A helical minibinder on the acid-fringed surface of a hydrogenase maturation factor

The target is the Ni,Fe-hydrogenase maturation factor of the Mvh operon, a bacterial protein that helps to finish nickel-iron hydrogenase enzymes. The site considered here poses a mixed chemical problem. Leucines and a methionine offer a greasy surface, but acidic side chains stand among them, along with one arginine and some exposed backbone. A binder has to cover the grease, answer the negative charge and satisfy polar groups, all with the same few helices. The binding effects described below may be plausible, but they are only predictions: structures and outcomes alike are computed, not measured.

Target sequence: MKSLMATIIIGIGNPVLTDDSVGIKVARALAQRLPAQKDTVIRELSAGGLRLMEALEGFEHAIIIDAIVTEGGEAGSVYRLTPSDLAKTRNTCSAHDASLVDALELGKSLGLMLPHEIGIWAIEAGDVRTFSEELTGPVQAAVPRVVEAVIRRLNESAGLAA

Starting binder, 84 residues: GSRERARLLARGFPGEEVKRFLERKAERFRRRGDRRAARLADMIDEFIAEFDEDPDDDDESRERRQEAIEQAFELIMDFNEENQ

In the starting model, the binder's helix 2 runs along the target's Leu50, Met53, Glu54 and Glu57. Phe21 covers the greasy part, Glu17 hydrogen-bonds to the backbone of Leu50, and Arg24, Lys25 and Arg28 pair with the acids. Leu9 and Phe13 lie against target Asp102 and Leu106, while Phe73, Met77 and Asn80 on helix 4 meet target Leu110. Each round tries swaps on the incumbent, the best design so far.

The first round puts lysine in place of Arg28 and leucine in place of Phe73. Arg28 packs against target Glu57 and forms a salt bridge with it; Phe73 packs on target Leu106 and Leu110. The pair is computed to be favorable, by a plain margin, and becomes the incumbent. Lys28 keeps the salt bridge, and Leu73 keeps Leu110 but gives up Leu106. Phe13 also gains target Ser99, and Val18 gains Leu50. Probably the retained charge and grease matter more than the lost bulk, though the swaps are not separated.

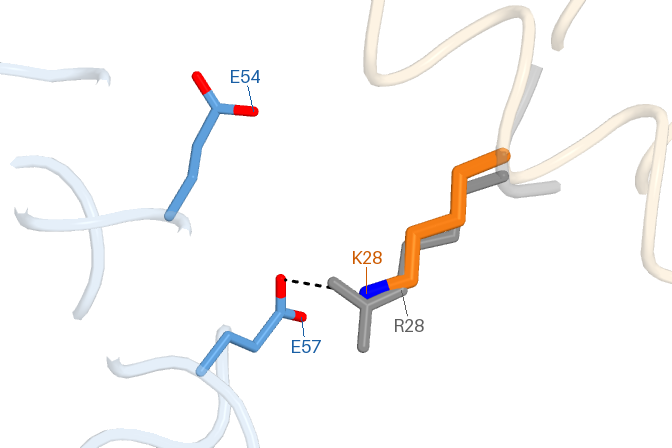
Lysine (orange) in place of Arg28 (gray) on the binder, with the target's Glu54 and Glu57 in blue. Here and below, any dashes link polar atoms that lie close in one sampled model; the text counts only contacts that most of the models share.

Next come phenylalanine in place of Val18, which packs on target Leu50, and threonine in place of Asn80, whose side chain hydrogen-bonds to the backbone of target Leu110. Together they are computed to be strongly unfavorable, and the incumbent stands. The model finds no dependable placement for either new side chain. One possible reason is that the shorter threonine cannot replace asparagine's hydrogen bond, but the larger Phe18 may share the blame.

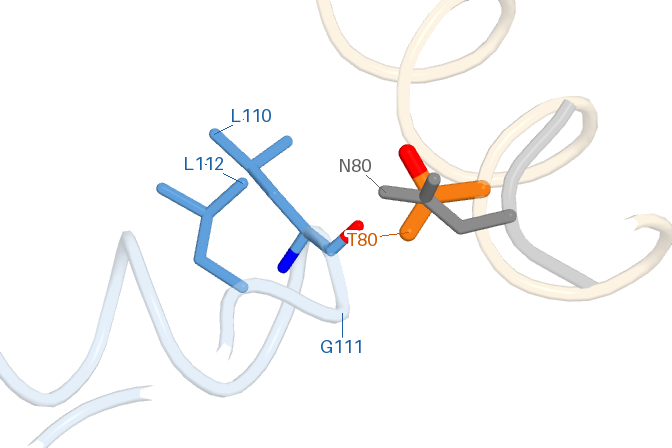
Threonine in place of Asn80, laid onto the earlier pose, near target Leu110, Gly111 and Leu112.

On helix 1, a round pairs histidine in place of Arg5 with valine in place of Ala6. Arg5 has a salt bridge to target Glu105; Ala6 only grazes Leu106 and Ser109. This pair is computed to be favorable, again plainly, and both swaps are carried forward. His5 now hydrogen-bonds to Glu105, and Val6 packs on Ser109 and Leu110, while Val18 loosens from Leu50 and Met77 leaves Ser109. The larger greasy surface of valine is a likely contributor.

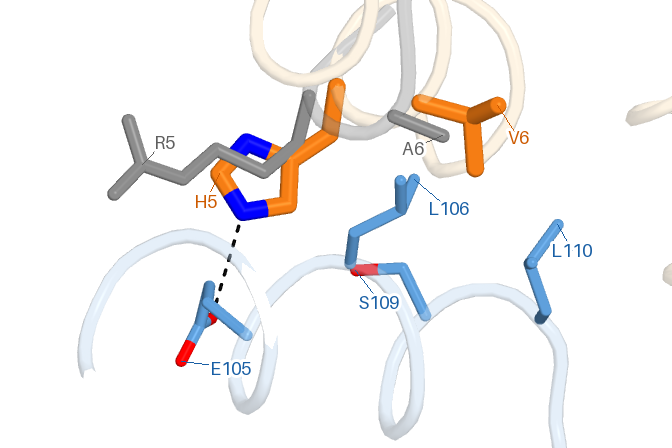
Valine in place of Ala6 and histidine in place of Arg5, with target Glu105, Leu106, Ser109 and Leu110.

Arginine in place of Glu17 and valine in place of Leu73 make up the following round. Glu17 packs on target Leu50 and hydrogen-bonds to its backbone; Leu73 packs on Leu110. The result is computed to be strongly unfavorable, so neither swap is kept. Neither new residue is placed with confidence. Arginine reverses the charge at 17 and valine is smaller than leucine, so either could contribute.

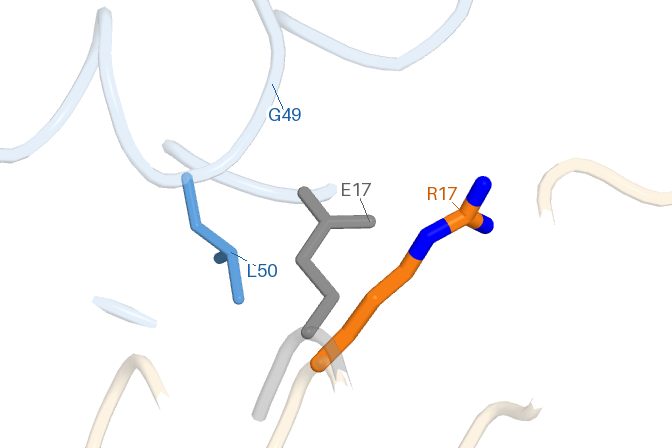
Arginine in place of Glu17, laid onto the earlier pose, beside target Gly49 and Leu50.

Two neighbors on helix 2 change next: valine in place of Phe21, which packs on target Leu50, Met53, Glu54 and Leu110, and glutamate in place of Lys25, which has a salt bridge to Glu57. The round is computed to be unfavorable by a wide margin; the incumbent remains. No trustworthy position emerges for either side chain. Valine offers less greasy surface, and glutamate would set negative charge near negative charge, so both swaps are suspects.

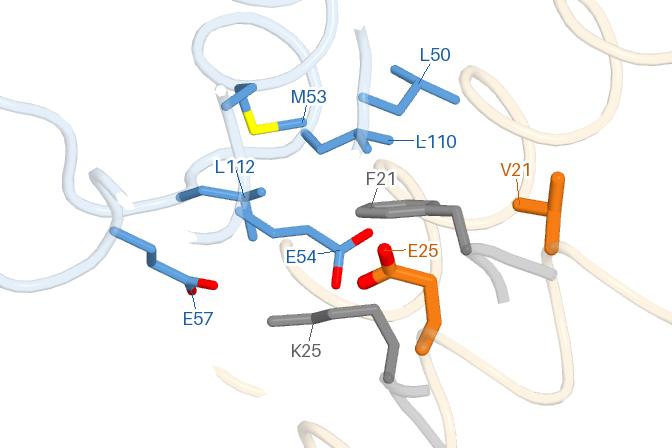
Valine in place of Phe21 and glutamate in place of Lys25, laid onto the earlier pose, with target Leu50, Met53, Glu54, Glu57, Leu110 and Leu112.

The two aromatic residues are then tested together, with arginine in place of Phe13 and tyrosine in place of Phe21. Phe13 packs on target Leu50, Ser99, Asp102 and Ala103; Phe21 has the contacts just described. Computed to be strongly unfavorable, the pair is dropped. Both placements are uncertain. Arginine could in principle attract Asp102, but it probably makes a poor substitute for a greasy ring, and tyrosine brings a polar hydroxyl to position 21.

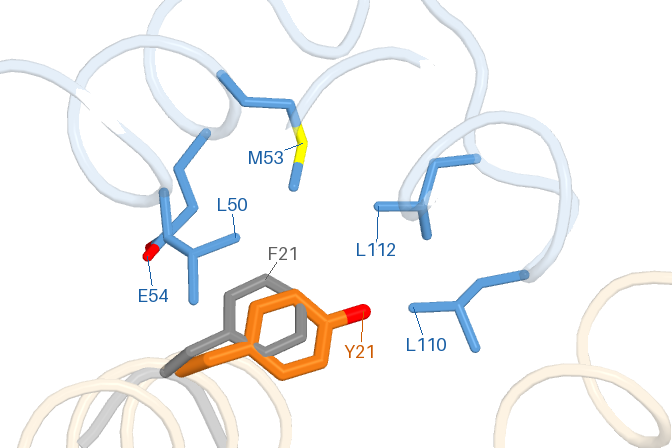
Tyrosine in place of Phe21, laid onto the earlier pose, with target Leu50, Met53, Glu54, Leu110 and Leu112.

Leucine in place of Gly12, which has no steady target contact, is combined with glutamine in place of Lys25 and its salt bridge to target Glu57. The pair is computed to be neither favorable nor unfavorable, and the incumbent stays. Leu12 packs on target Asp102, whereas Gln25 makes only light contact with Glu54, Glu57 and Leu112. Perhaps the new packing offsets the lost charge pairing, or perhaps neither counts for much.

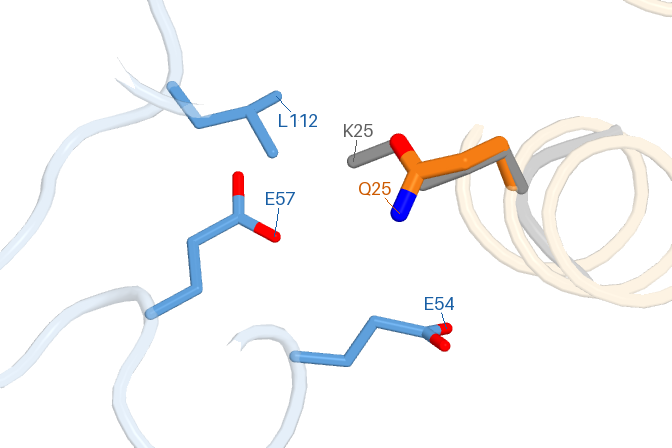
Glutamine in place of Lys25, near target Glu54, Glu57 and Leu112.

Another round places serine at Glu23 and tyrosine at Phe29, two helix 2 positions without steady target contacts. It is computed to be neutral, and nothing is carried forward. Ser23 still finds no partner, and Tyr29 just brushes target Leu112. Both positions probably lie at the margin of recognition.

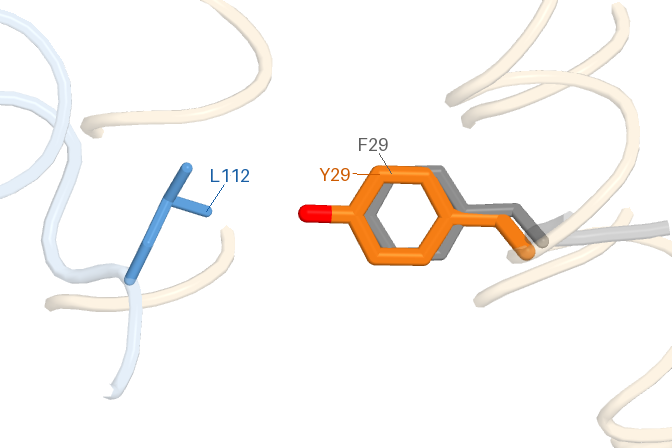
Tyrosine in place of Phe29, near target Leu112.

Isoleucine in place of Leu9 and leucine in place of Asn80 follow. Leu9 packs on target Glu105 and Leu106; Asn80 hydrogen-bonds to the backbone of Leu110 and packs on Gly111. This combination is computed to be unfavorable, plainly though not drastically, and the incumbent holds. Ile9 exchanges Leu106 for Asp102, while Leu80 packs on Leu110 alone. Leucine's side chain cannot hydrogen-bond, which likely costs something at 80, but Ile9 may add to the loss.

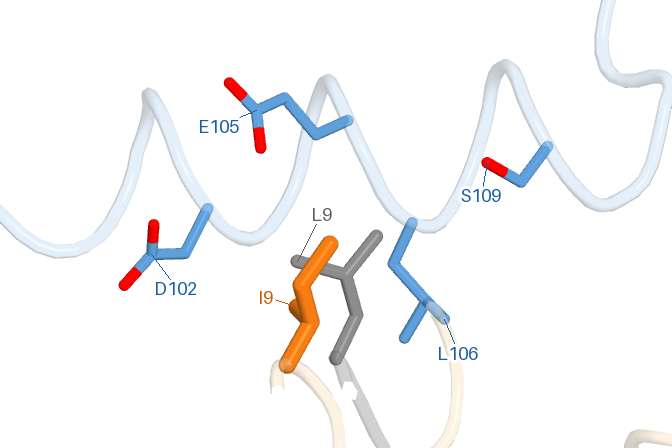
Isoleucine in place of Leu9, with target Asp102, Glu105, Leu106 and Ser109.

Glutamate now takes the place of Phe21, and methionine that of Leu73, which packs on target Leu110. The swaps are computed to be strongly unfavorable and are set aside. The model is unsure where either side chain goes. A likely factor is that glutamate trades a greasy ring for negative charge close to target Glu54; the part played by Met73 is unknown.

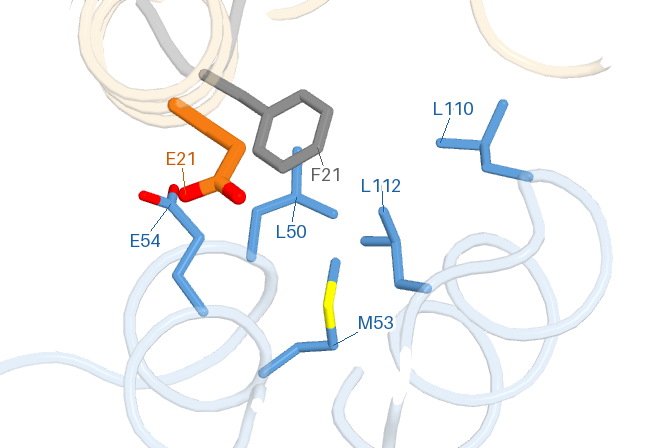
Glutamate in place of Phe21, laid onto the earlier pose, with target Leu50, Met53, Glu54, Leu110 and Leu112.

Helix 4 takes both swaps in the round that follows: lysine in place of Leu73, on target Leu110, and valine in place of Ile76, which lightly touches Leu110 and Leu112. They are computed to be unfavorable, and heavily so, leaving the incumbent unchanged. Neither residue settles into a reliable pose. Lysine's charge probably suits greasy Leu110 poorly, though the smaller Val76 could also matter.

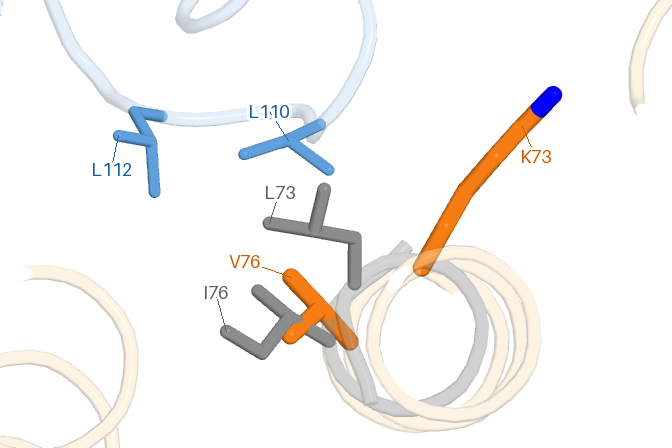
Lysine in place of Leu73 and valine in place of Ile76, laid onto the earlier pose, with target Leu110 and Leu112.

Alanine in place of Glu17 removes the side chain that bonds to the backbone of target Leu50, and lysine in place of Met77 changes one that packs on Leu110. The pair is computed to be plainly unfavorable and goes no further. Ala17 scarcely reaches Leu50, Lys77 still packs on Leu110, and Phe21 loses Leu50. The missing hydrogen bond is a reasonable suspect, without clearing Lys77.

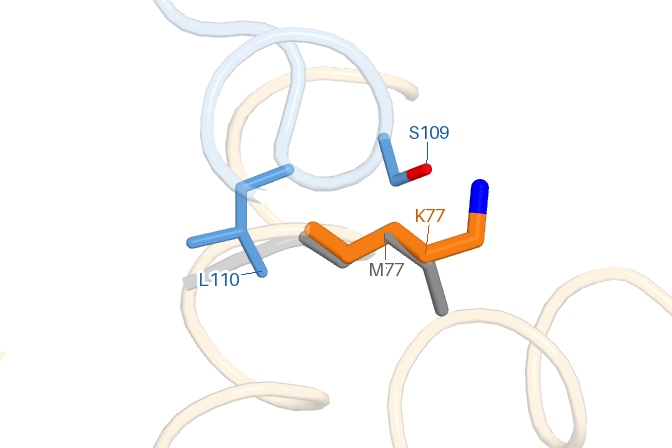
Lysine in place of Met77, with target Ser109 and Leu110.

Histidine in place of Lys25, the partner of target Glu57, is tried with phenylalanine in place of Leu73, which restores the starting residue there. The outcome is computed to be strongly unfavorable, and the incumbent persists. His25 packs on target Leu112 instead of pairing with Glu57, Phe73 packs on Leu110, and Ile76 gains Leu110. The contacts do not explain so large a drop.

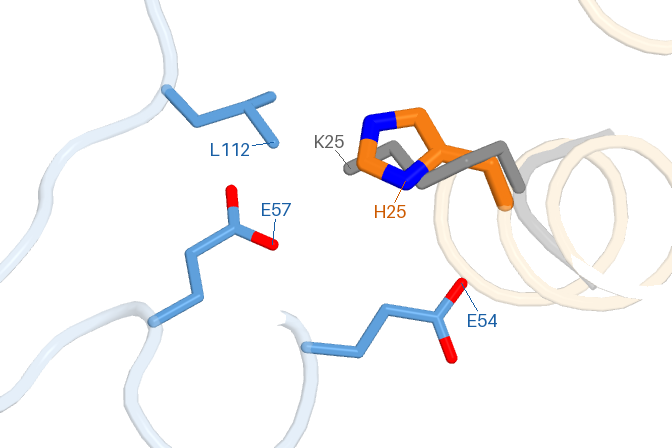
Histidine in place of Lys25, with target Glu54, Glu57 and Leu112.

Phenylalanine then replaces both Glu17 and Asn80, the residues whose side chains hydrogen-bond to the backbones of target Leu50 and Leu110. This is computed to be unfavorable by a large margin, and both originals stay. The new rings have no confident placement. Phenylalanine's side chain can form neither hydrogen bond, a likely part of the cost.

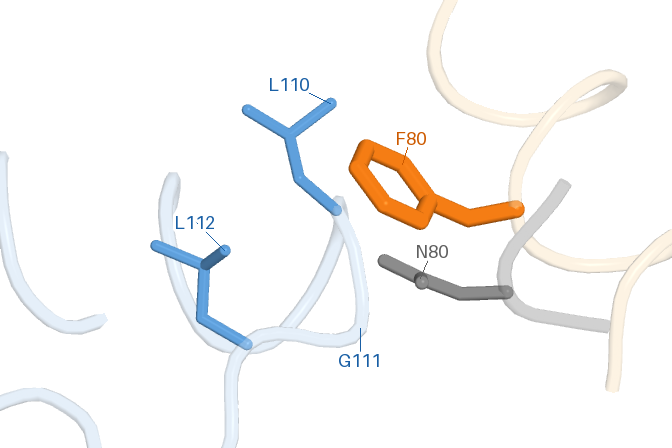
Phenylalanine in place of Asn80, near target Leu110, Gly111 and Leu112.

Leucine in place of Glu17 is paired with tyrosine in place of Val18, which only skims target Leu50. Computed to be strongly unfavorable, the round leaves the incumbent as it was. Leu17 touches Leu50 faintly, while Tyr18 packs on Leu50 and Leu106. The added packing evidently does not compensate, and the lost hydrogen bond at 17 may be one reason.

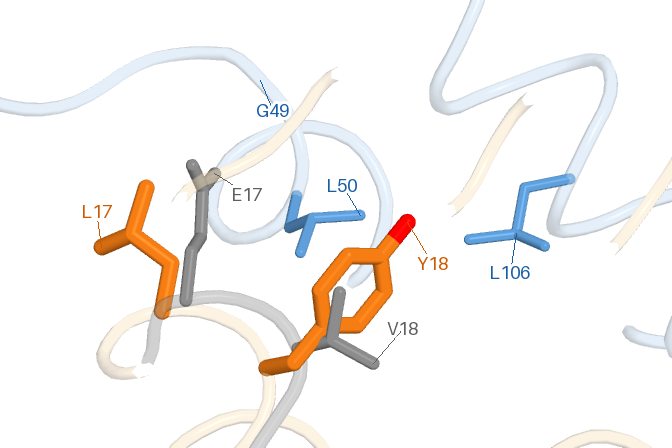
Leucine in place of Glu17 and tyrosine in place of Val18, with target Gly49, Leu50 and Leu106.

Tyrosine in place of Glu17 and leucine in place of Phe21 again touch the Leu50 region of the target. They are computed to be strongly unfavorable and are not adopted. Tyr17 barely meets Leu50, and Leu21 keeps Met53, Glu54 and Leu110 but not Leu50. Lys25 gains a hydrogen bond to the backbone of Leu110 and Ile76 packs there, yet Val6 loses Ser109 and Leu110, and Arg24 loses its packing on Arg51. Losing the phenyl ring and the glutamate together probably weakens the hold on Leu50.

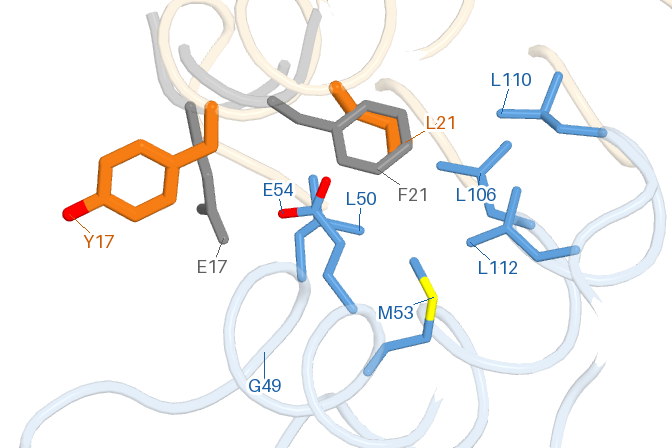
Leucine in place of Phe21 and tyrosine in place of Glu17, with target Gly49, Leu50, Met53, Glu54, Leu106, Leu110 and Leu112.

Tyrosine in place of Phe13 and isoleucine in place of Phe21 alter both aromatic anchors, with their shared contact at target Leu50. The round is computed to be strongly unfavorable, and the incumbent is retained. Neither side chain is confidently placed. Tyr13 stays aromatic but adds a polar group, while Ile21 loses aromaticity; either change might matter.

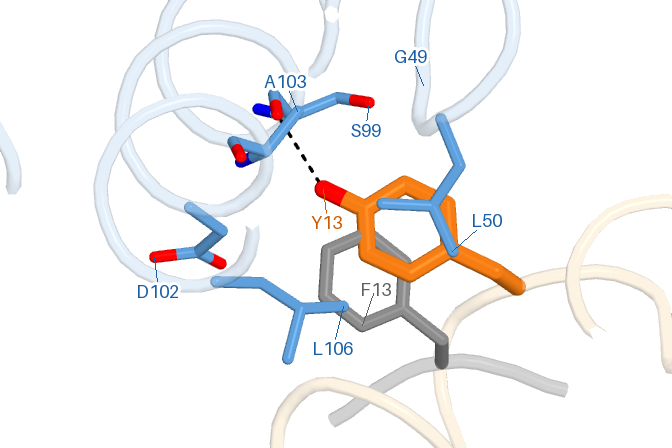
Tyrosine in place of Phe13, with target Gly49, Leu50, Ser99, Asp102, Ala103 and Leu106.

The best design overall is therefore the one that emerged from the histidine and valine round. It differs from the start by His5, Val6, Lys28 and Leu73, and is computed to be favorable against it.

Final binder: GSREHVRLLARGFPGEEVKRFLERKAEKFRRRGDRRAARLADMIDEFIAEFDEDPDDDDESRERRQEAIEQALELIMDFNEENQ

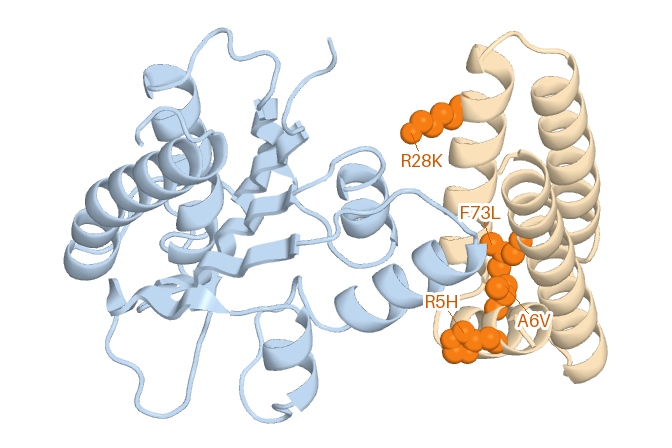
The whole final complex, target in pale blue and binder in pale orange, with the side chains that differ from the start shown as orange spheres.

What the predictions favor is a greasy core held in place by specific polar contacts. Position 21 wants phenylalanine: valine, tyrosine, glutamate, leucine and isoleucine all appear in strongly unfavorable rounds, though always with a partner swap. Phenylalanine also looks best at 13, on thinner evidence. Glutamate at 17 and asparagine at 80 should keep their hydrogen bonds to the target's backbone at Leu50 and Leu110; no replacement tried at either position helps, even where it adds grease. Leucine suits 73, against target Leu110, and valine at 6 adds packing nearby. Positive charge at 25 and 28 answers target Glu57, but the neutral round with Gln25 suggests that the charge at 25 is not strictly required. The things to avoid are negative charge facing the target's acids, charged side chains in place of the greasy ones at 13, 21 and 73, and extra bulk at 18 bought at the expense of a hydrogen bond elsewhere. Because the swaps came in pairs, these are leanings for each position, not isolated effects.